# Swaps in a minibinder against a Pseudomonas fimbrial subunit

The target is the CS1 type fimbrial major subunit from Pseudomonas.

Target sequence: MREPACKISHLAIAASLALWMQAGFAAREEQIFEVTVSIPTADFYVLPVDSRFLEHEQIMSWDSSRETLKPLRALFDVRNVSGGITARLGHEPQIFNGEDLIGLSVKFNNQLLTLTDTVVVPESEAKPGARVPLAIEVIKPQGGFRPGEYYGSMIIIFEAQTPSG

Starting binder: SMELRLYQLQTGKIKQVLLMHLIAKDEDEEEDEEIREKFMKMPEEMMEKVIEKIIEEVEEEEEKAKQ

Predicted structure:
């Protein structure tokens, strides 16, 4: 059996919150999570070109003529001096209005992201650095969209590849 | 809000985690702050779950490297 690392397809995305608050796990996590969450290195980074992207919620606006949400697009500067860059989703990307879930399609550098690693920036592009797009689109549900405000999150995990890998 | 987190691991691998909050609504519609706050908490707890999984992956990789 392969590692089911991203089988968060459990419906319990909204309901799984409280169950993992065990003292044993918390103690181990705190030691590891003391690693700085701040500045990417000059050797490896994935950063939005517009720094305001990090300061605000991202809004997907309604497109009445197409009866769907407008895609969300942003440019990212990326670099890895050691090799390529892979990406994967931390969970199924979805937005929710309290009743209905709408799935999202996420592409980085024109590569569709899934729950498993995909090379999104090959070594030849990553070493000198590149400016690449992020595109987020809704997956149009059958029967159209129900009214309401939809909220959600997206988690992308990038990893710098090394020559030995 | 969106948080950018960088984790550097003992194995020399560098992982960067991007969390984004998404809102789909009519541009002219006023936001309900209480509802928004409730939904925004979900991504943070999911992030911790994702980080737990990353820690497990690193521990497995380190174990293999010692063999």
């Amino acid at each position: 059996m392969r590692e089911p690392a991203c089988k968060i397809s459990h419906l319990a995305i909204a309901a799984s919150l409280a169950l993992w608050m065990q003292a044993g796990f918390a103690a181990r996590e705190e030691q590891i999570f003391e690693v700085t969450v701040s500045i990417p290195t000059a050797d490896f980074y994935v950063l939005p070109v517009d720094s305001r992207f990090l300061e605000h919620e991202q809004i997907m606006s309604w497109d009445s003529s197409r009866e769907t949400l407008k895609p969300l697009r942003a440019l990212f500067d990326v670099r890895n001096v050691s090799g390529g860059i892979t990406a994967r989703l931390g969970h199924e990307p979805q937005i929710f209005n309290g009743e209905d879930l709408i799935g999202l399609s996420v592409k980085f550098n024109n590569q569709l992201l899934t729950l498993t690693d995909t090379v999104v920036v090959p070594e030849s592009e990553a070493k000198p650095g590149a400016r690449v797009p992020l595109a987020i689109e809704v997956i149009k549900p059958q029967g159209g969209f129900r009214p309401g405000e939809y909220y959600g999150s997206m988690i992308i995990i990038f990893e710098a590849q090394t020559p030995s890998g | 809000s969106m948080e950018l987190r960088l984790y550097q691991l003992q194995t020399g691998k560098i992982k960067q985690v991007l969390l984004m909050h998404l809102i789909a609504k009519d541009e002219d519609e006023e936001e309900d702050e209480e509802i928004r706050e409730k939904f925004m908490k979900m991504p943070e707890e999911m992030m911790e779950k994702v980080i737990e999984k990353i820690i497990e992956e690193v521990e497995e990789e380190e174990e293999k490297a010692k063999q």

All structures and binding outcomes here are predicted, not measured.

## Mutant 1: L6S, L22Q, K49A

Against the starting binder, L6S, L22Q and K49A are predicted to be deleterious. Binder Leu22, on the second strand, rests against target Gln58 and Ile95, while binder Leu6 and Lys49 make little or no contact. The mutant has no reliable pose, plausibly because glutamine suits that partly nonpolar site poorly.

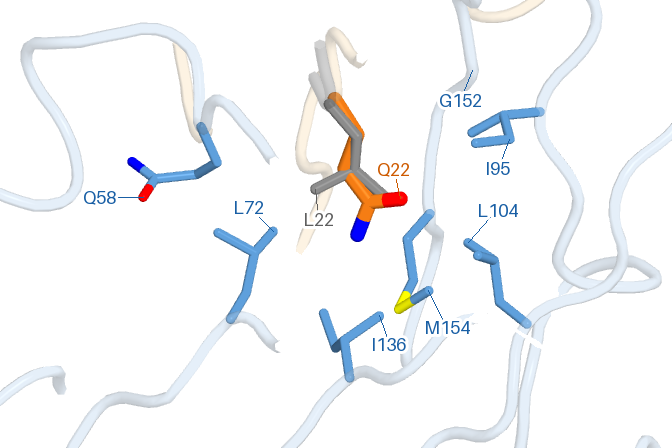
L22Q near target Gln58, Ile95 and Met154, with the old side chain gray, the new one orange and target residues blue. Only one of the repeated predictions is pictured each time, with dashes for its possible hydrogen bonds; only those that persist from model to model count as bonds in the text.

## Mutant 2: L4F, L18A, E59K

L4F, L18A and E59K are predicted to be neutral and are not kept. Binder Ala18 retains the backbone hydrogen bond to target Ile156 but loses leucine's packing against Phe76, Ile156 and Phe158. In a shifted pose, binder Phe4 reaches target Pro48 and Leu54, which may compensate. Binder position 59 stays unengaged.

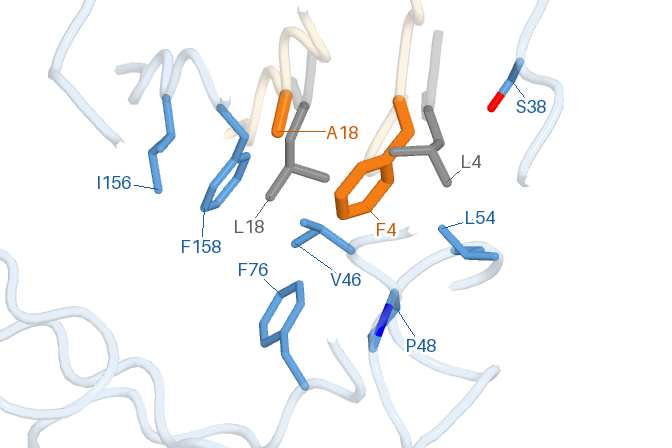
L4F and L18A with target Pro48, Leu54, Phe76 and Ile156.

## Mutant 3: L6Y, I35F, F39M

L6Y, I35F and F39M are expected to help greatly, and this mutant becomes the working design. The pose shifts, and Tyr6 on the binder's first strand meets target Ser38 and Pro40, where leucine only grazed Val35. On the binder's helix, Phe35 gains a contact with target Tyr151, while binder Met39 keeps target Phe96 and Tyr151 and adds Asn97 and Gly98. An aromatic ring beside a flexible methionine may cover this patch better, though no swap is isolated.

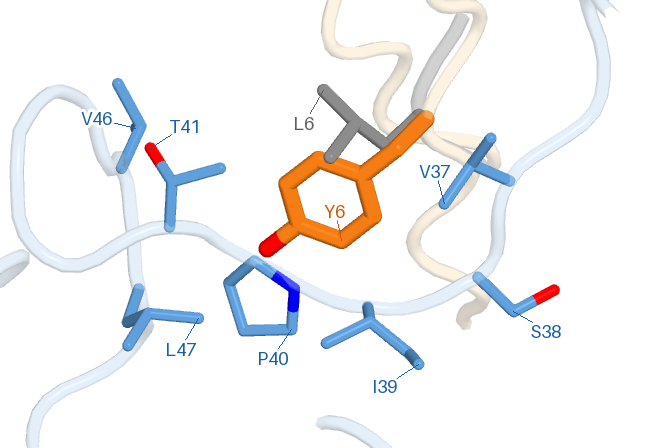
L6Y beside target Ser38 and Pro40.

## Mutant 4: S1R, L18I, M47S

Together, S1R, L18I and M47S are expected to hurt. Binder Arg1 gains a backbone hydrogen bond with target His56, and binder Ile18 trades packing on target Ile156 for Phe158. Binder Ser47 hydrogen-bonds to target Ser153 and still touches Ile155, but probably covers that nonpolar side chain less well than methionine.

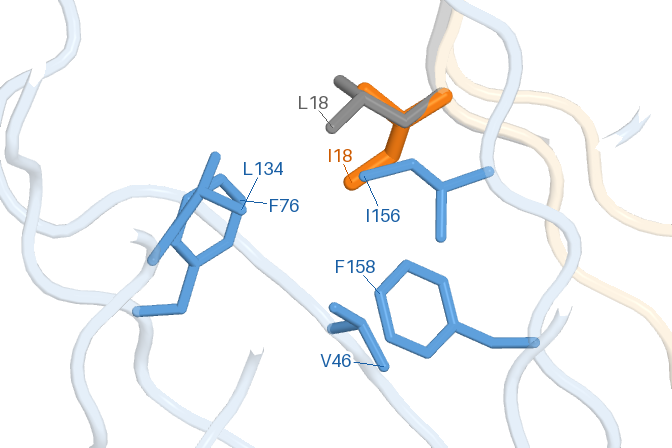
L18I among target Phe76, Ile156 and Phe158.

## Mutant 5: K25E, R36V, M39Q

K25E, R36V and M39Q are predicted to be strongly deleterious. No dependable pose emerges, so the old contacts are the only guide. Binder Lys25 lies against target Glu149, which could repel a glutamate. Valine cannot make binder Arg36's salt bridge to target Glu57, and glutamine brings polarity to where binder Met39 meets target Phe96 and Tyr151.

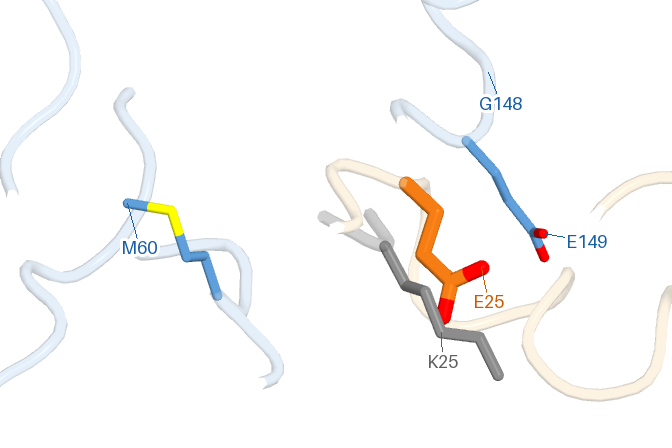
K25E, laid onto the earlier design's pose, near target Met60 and Glu149.

## Mutant 6: M2L, K15L, F35D

The swaps M2L, K15L and F35D are expected to hurt. Binder Leu2 loses methionine's contacts with target Phe53, Leu54 and Gln58, and binder Leu15 touches target Glu159 without lysine's salt bridge. Binder Asp35 leaves target Tyr151, and its helix neighbours Arg36 and Met39 lose packing too, suggesting that the phenylalanine supports them.

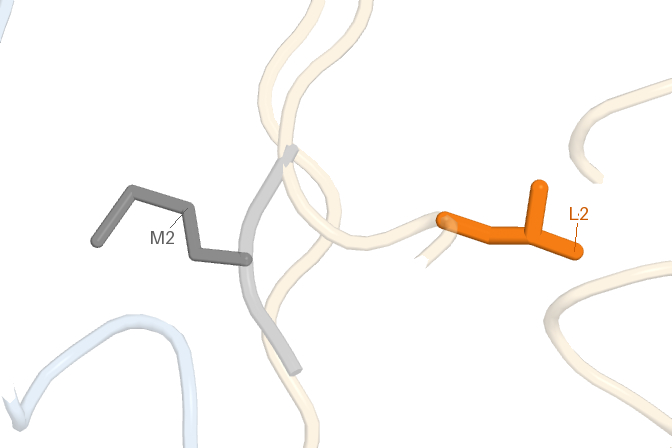
M2L, with the old binder laid onto the new pose and no target residue close enough to draw.

## Mutant 7: Y6L, A24L

Y6L with A24L is expected to hurt badly. The mutant cannot be placed with confidence. Reverting binder Tyr6 may cost its contacts with target Ser38 and Pro40, yet the starting binder docks with leucine there. That casts suspicion on binder position 24, where alanine touches target Leu69 and pairs with the Tyr150 backbone, perhaps leaving no room for leucine.

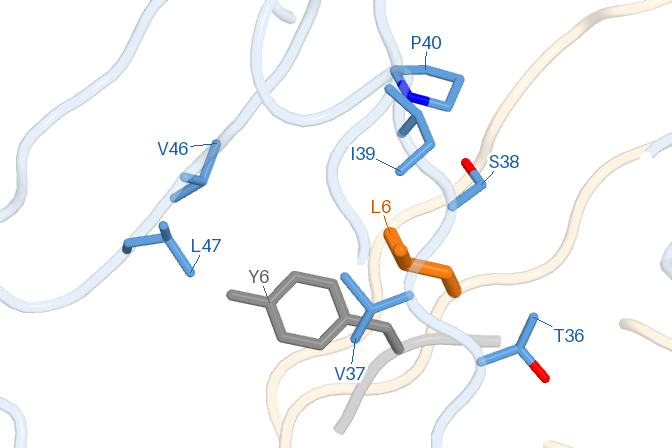
Y6L near target Ser38 and Pro40.

## Mutant 8: Y6R, I55K

Y6R and I55K are predicted to be beneficial, and both enter the working design. Binder Arg6 exchanges tyrosine's packing for a hydrogen bond to the backbone of target Phe44. Binder Lys55 gives up isoleucine's contact with target Ile32. The gain could come from the new bond or from a more water-compatible helix surface.

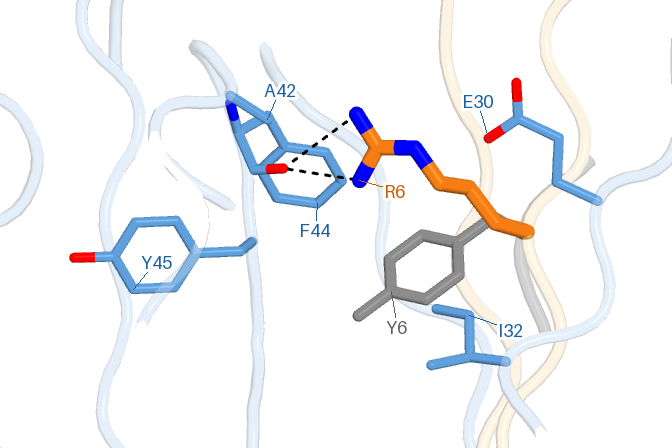
Y6R, with the old binder laid onto the new pose, near target Ala42, Phe44 and Tyr45.

## Mutant 9: Y7L, I14K, K25R

The combination of Y7L, I14K and K25R is predicted to be highly deleterious. Binder Arg25 gains a salt bridge to target Glu149 but loses the backbone bond to Met60. Binder Lys14 bonds to the backbone of target Ala160 but lacks isoleucine's packing on Phe44, and binder Leu7 leaves target Glu29. The pose shifts and binder Arg6 loses its hydrogen bond, so the losses apparently outweigh the gains.

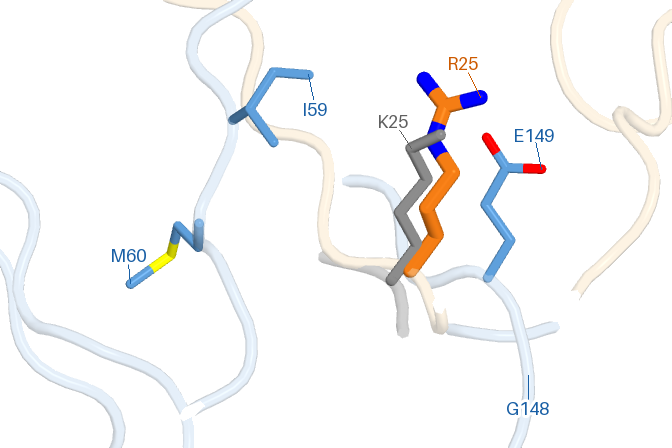
K25R beside target Ile59, Met60 and Glu149.

## Mutant 10: I14L, D26E, R36F

I14L, D26E and R36F are expected to hurt severely. Binder Leu14 still contacts target Phe44, and binder position 26 only brushes target Trp62 either way. Binder Phe36 keeps arginine's packing on target Glu57 and Tyr151, but the salt bridge is gone and the pose moves. The missing charge is a plausible cause.

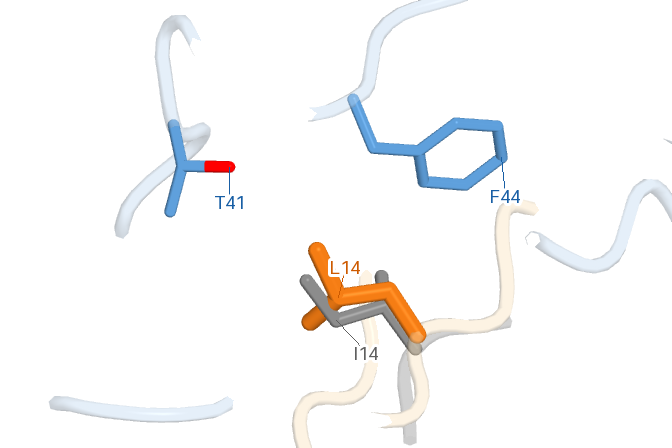
I14L with target Thr41 and Phe44.

## Mutant 11: L18E, K55R, E57F

L18E, K55R and E57F are predicted to be strongly deleterious. No trustworthy pose results. Binder Glu18 would place a charge against nonpolar target Phe76 and Ile156, and replacing binder Glu57 removes its salt bridge to target Arg88. Binder Lys55 has no stable contact to lose.

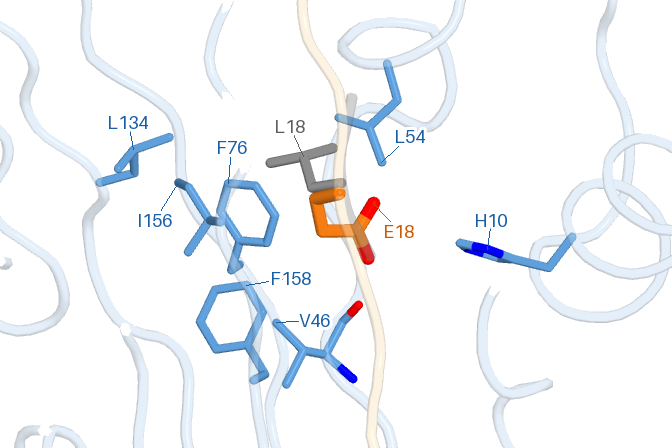
L18E among target Phe76, Ile156 and Phe158.

## Mutant 12: E3V, M46E, E62L

Making E3V, M46E and E62L is expected to hurt greatly. Binder positions 3 and 62 scarcely engage the target. Binder Glu46 keeps methionine's packing on target His91 and adds hydrogen bonds to His91 and Ser153, but binder Pro43 loses its Ser153 bond and its packing on target Gly152. The new bonds may not repay the cost of partly burying a charge.

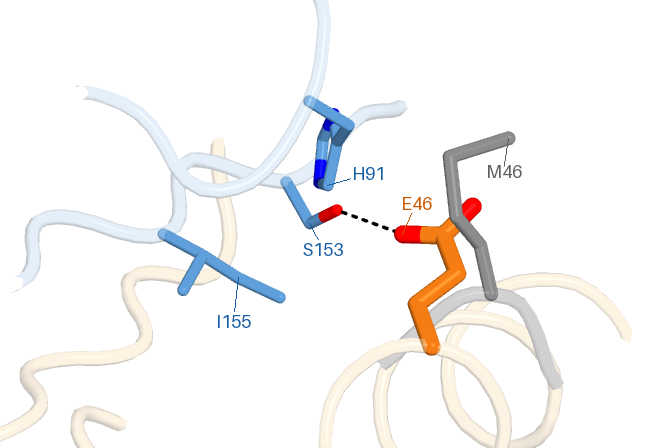
M46E beside target His91, Ser153 and Ile155.

## Mutant 13: K15R, K55R

K15R and K55R are predicted to be highly deleterious. Binder Arg15 preserves lysine's salt bridge to target Glu159 and its proximity to the like-charged Arg88, while binder position 55 remains free. Binder Pro43 loses its hydrogen bond to target Ser153, but the contacts do not explain so large a drop.

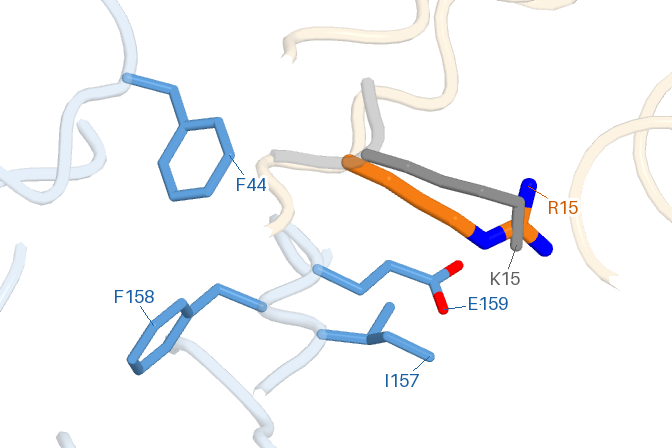
K15R near target Ile157 and Glu159.

## Mutant 14: R5Y, L9F, E57D

R5Y, L9F and E57D are expected to hurt badly. Binder positions 5 and 9 have no lasting target contact before or after. Binder Asp57 keeps glutamate's charge but loses the salt bridge to target Arg88, probably because it is one carbon too short.

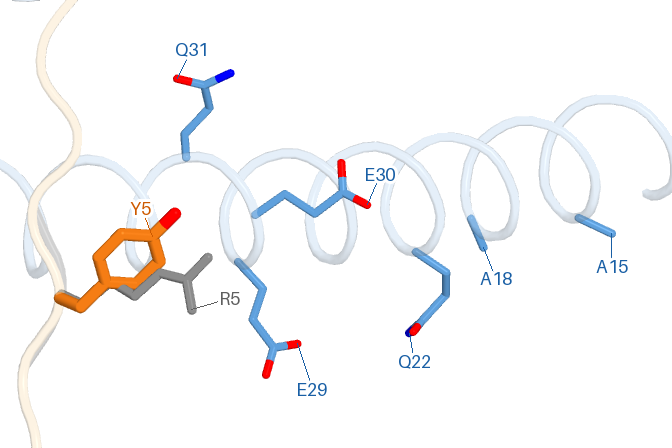
R5Y with target Gln22, Glu29 and Gln31.

## Mutant 15: S1F, E33Y, M47S

As a set, S1F, E33Y and M47S are predicted to be deleterious. Binder Phe1 gains a backbone bond with target His56, and binder position 33 stays clear. Binder Ser47 hydrogen-bonds to target Ser153 but loses methionine's packing there and on Ile155. This echoes mutant 4, although both also change binder Ser1.

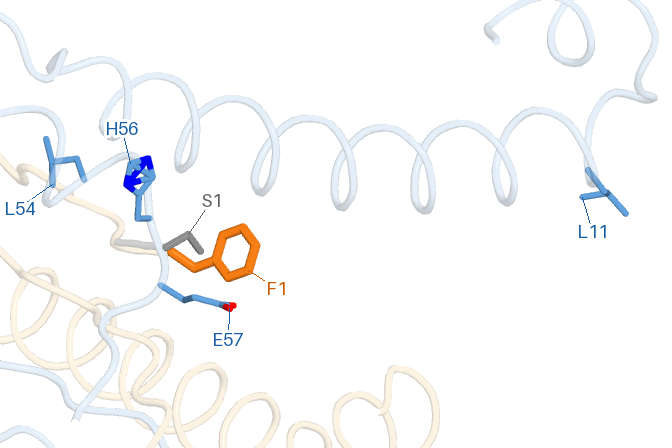
S1F near target Leu54, His56 and Glu57.

## Mutant 16: H21K, I23V, V50T

H21K, I23V and V50T are expected to help and join the working design. Binder Lys21 and Val23 preserve the backbone pairing along target Gln58 and Met60, with valine still against target Glu57 and Tyr151. Binder Thr50, like the similarly shaped valine, touches target Gly90, His91 and Ile155. These unchanged contacts leave the gain unexplained.

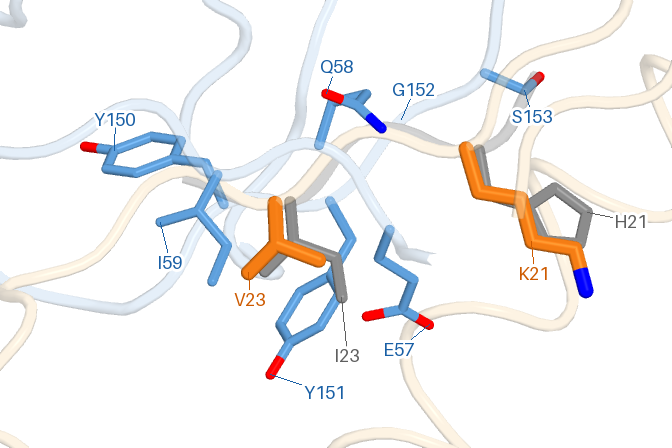
I23V and H21K with target Glu57, Gln58 and Tyr151.

## Mutant 17: Q8L, M46Q, K64A

Q8L, M46Q and K64A are predicted to be deleterious. Binder Gln46 still meets target His91, and binder positions 8 and 64 remain unengaged. The pose shifts and binder Met2 loses its hold on target Phe53 and Leu54, for no evident local reason.

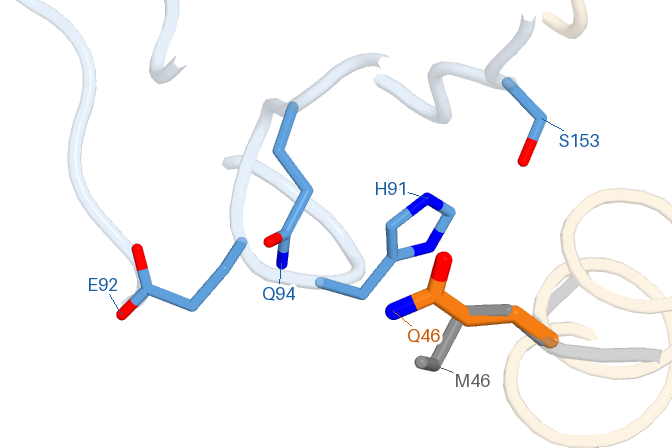
M46Q beside target His91 and Ser153.

## Mutant 18: L22K, A24Y, E31K

L22K, A24Y and E31K are expected to hurt severely. The binder's placement becomes uncertain. Binder Lys22 would bring a charge to leucine's site against target Ile95 and Met154, and binder Tyr24 may crowd target Leu69. Binder Glu31 has no steady partner to lose.

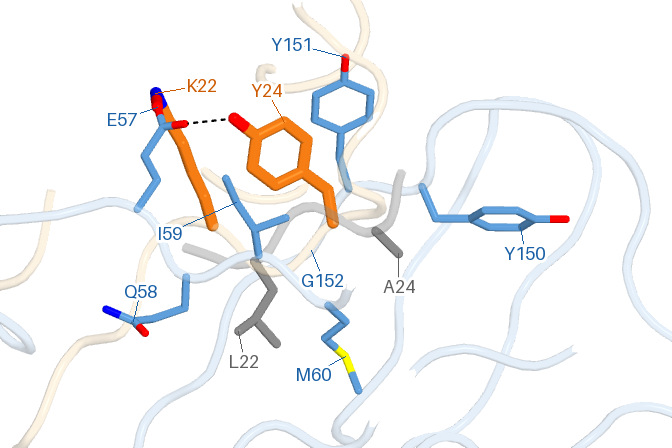
A24Y and L22K near target Gln58, Met60, Tyr150 and Gly152.

## Mutant 19: R5H, L22Q, A24P

R5H, L22Q and A24P are predicted to be strongly deleterious. Again there is no reliable pose. Binder Arg5 only grazes target Glu34, so the other swaps are likelier causes. Binder Gln22 is polar, and binder Pro24 lacks the amide hydrogen that could pair with the backbone of target Tyr150.

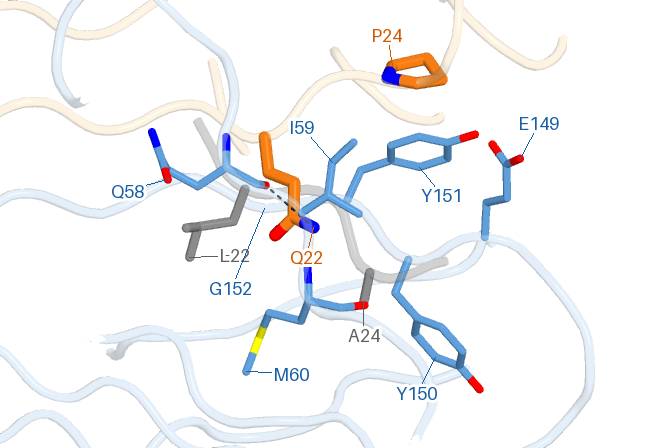
L22Q and A24P near target Gln58, Tyr150 and Gly152.

## The resulting design

Mutant 16 is the best overall and is predicted to bind far better than the start, with a confidently modelled interface. It carries L6R, H21K, I23V, I35F, F39M, V50T and I55K.

Final binder: SMELRRYQLQTGKIKQVLLMKLVAKDEDEEEDEEFREKMMKMPEEMMEKTIEKIKEEVEEEEEKAKQ

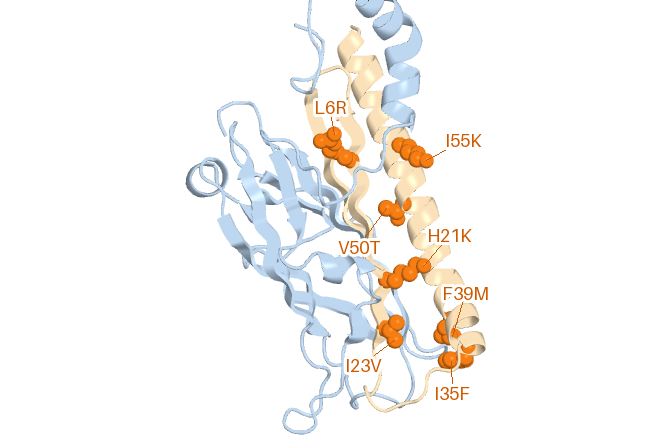
The final complex, with the target pale blue, the binder pale orange and side chains that differ from the start as orange spheres.

## What this target wants from a binder

The predictions favor a binder strand, spanning positions 14 to 24, whose backbone pairs with target Tyr150 to Phe158 and with Gln58 and Met60. Because every mutant combines swaps, individual preferences are inferences. Nonpolar side chains suit binder positions 14, 18, 20 and 22, with a small alanine at 24 and lysine at 15 facing target Glu159. Nearby, binder Met2 covers target Phe53 and Leu54.

On the binder's helix, the predictions favor Phe35 and Met39 around target Tyr151, and methionines at 46 and 47 over target His91 and Ile155. Long charged side chains complete the interface, with binder Arg36 reaching target Glu57 and binder Glu57 reaching target Arg88.

They disfavor charge at binder positions 14, 18 and 46, polar residues at 22, bulk or proline at 24, and loss of the helix's salt bridges. An added hydrogen bond is no assurance of better predicted binding when nearby packing is lost.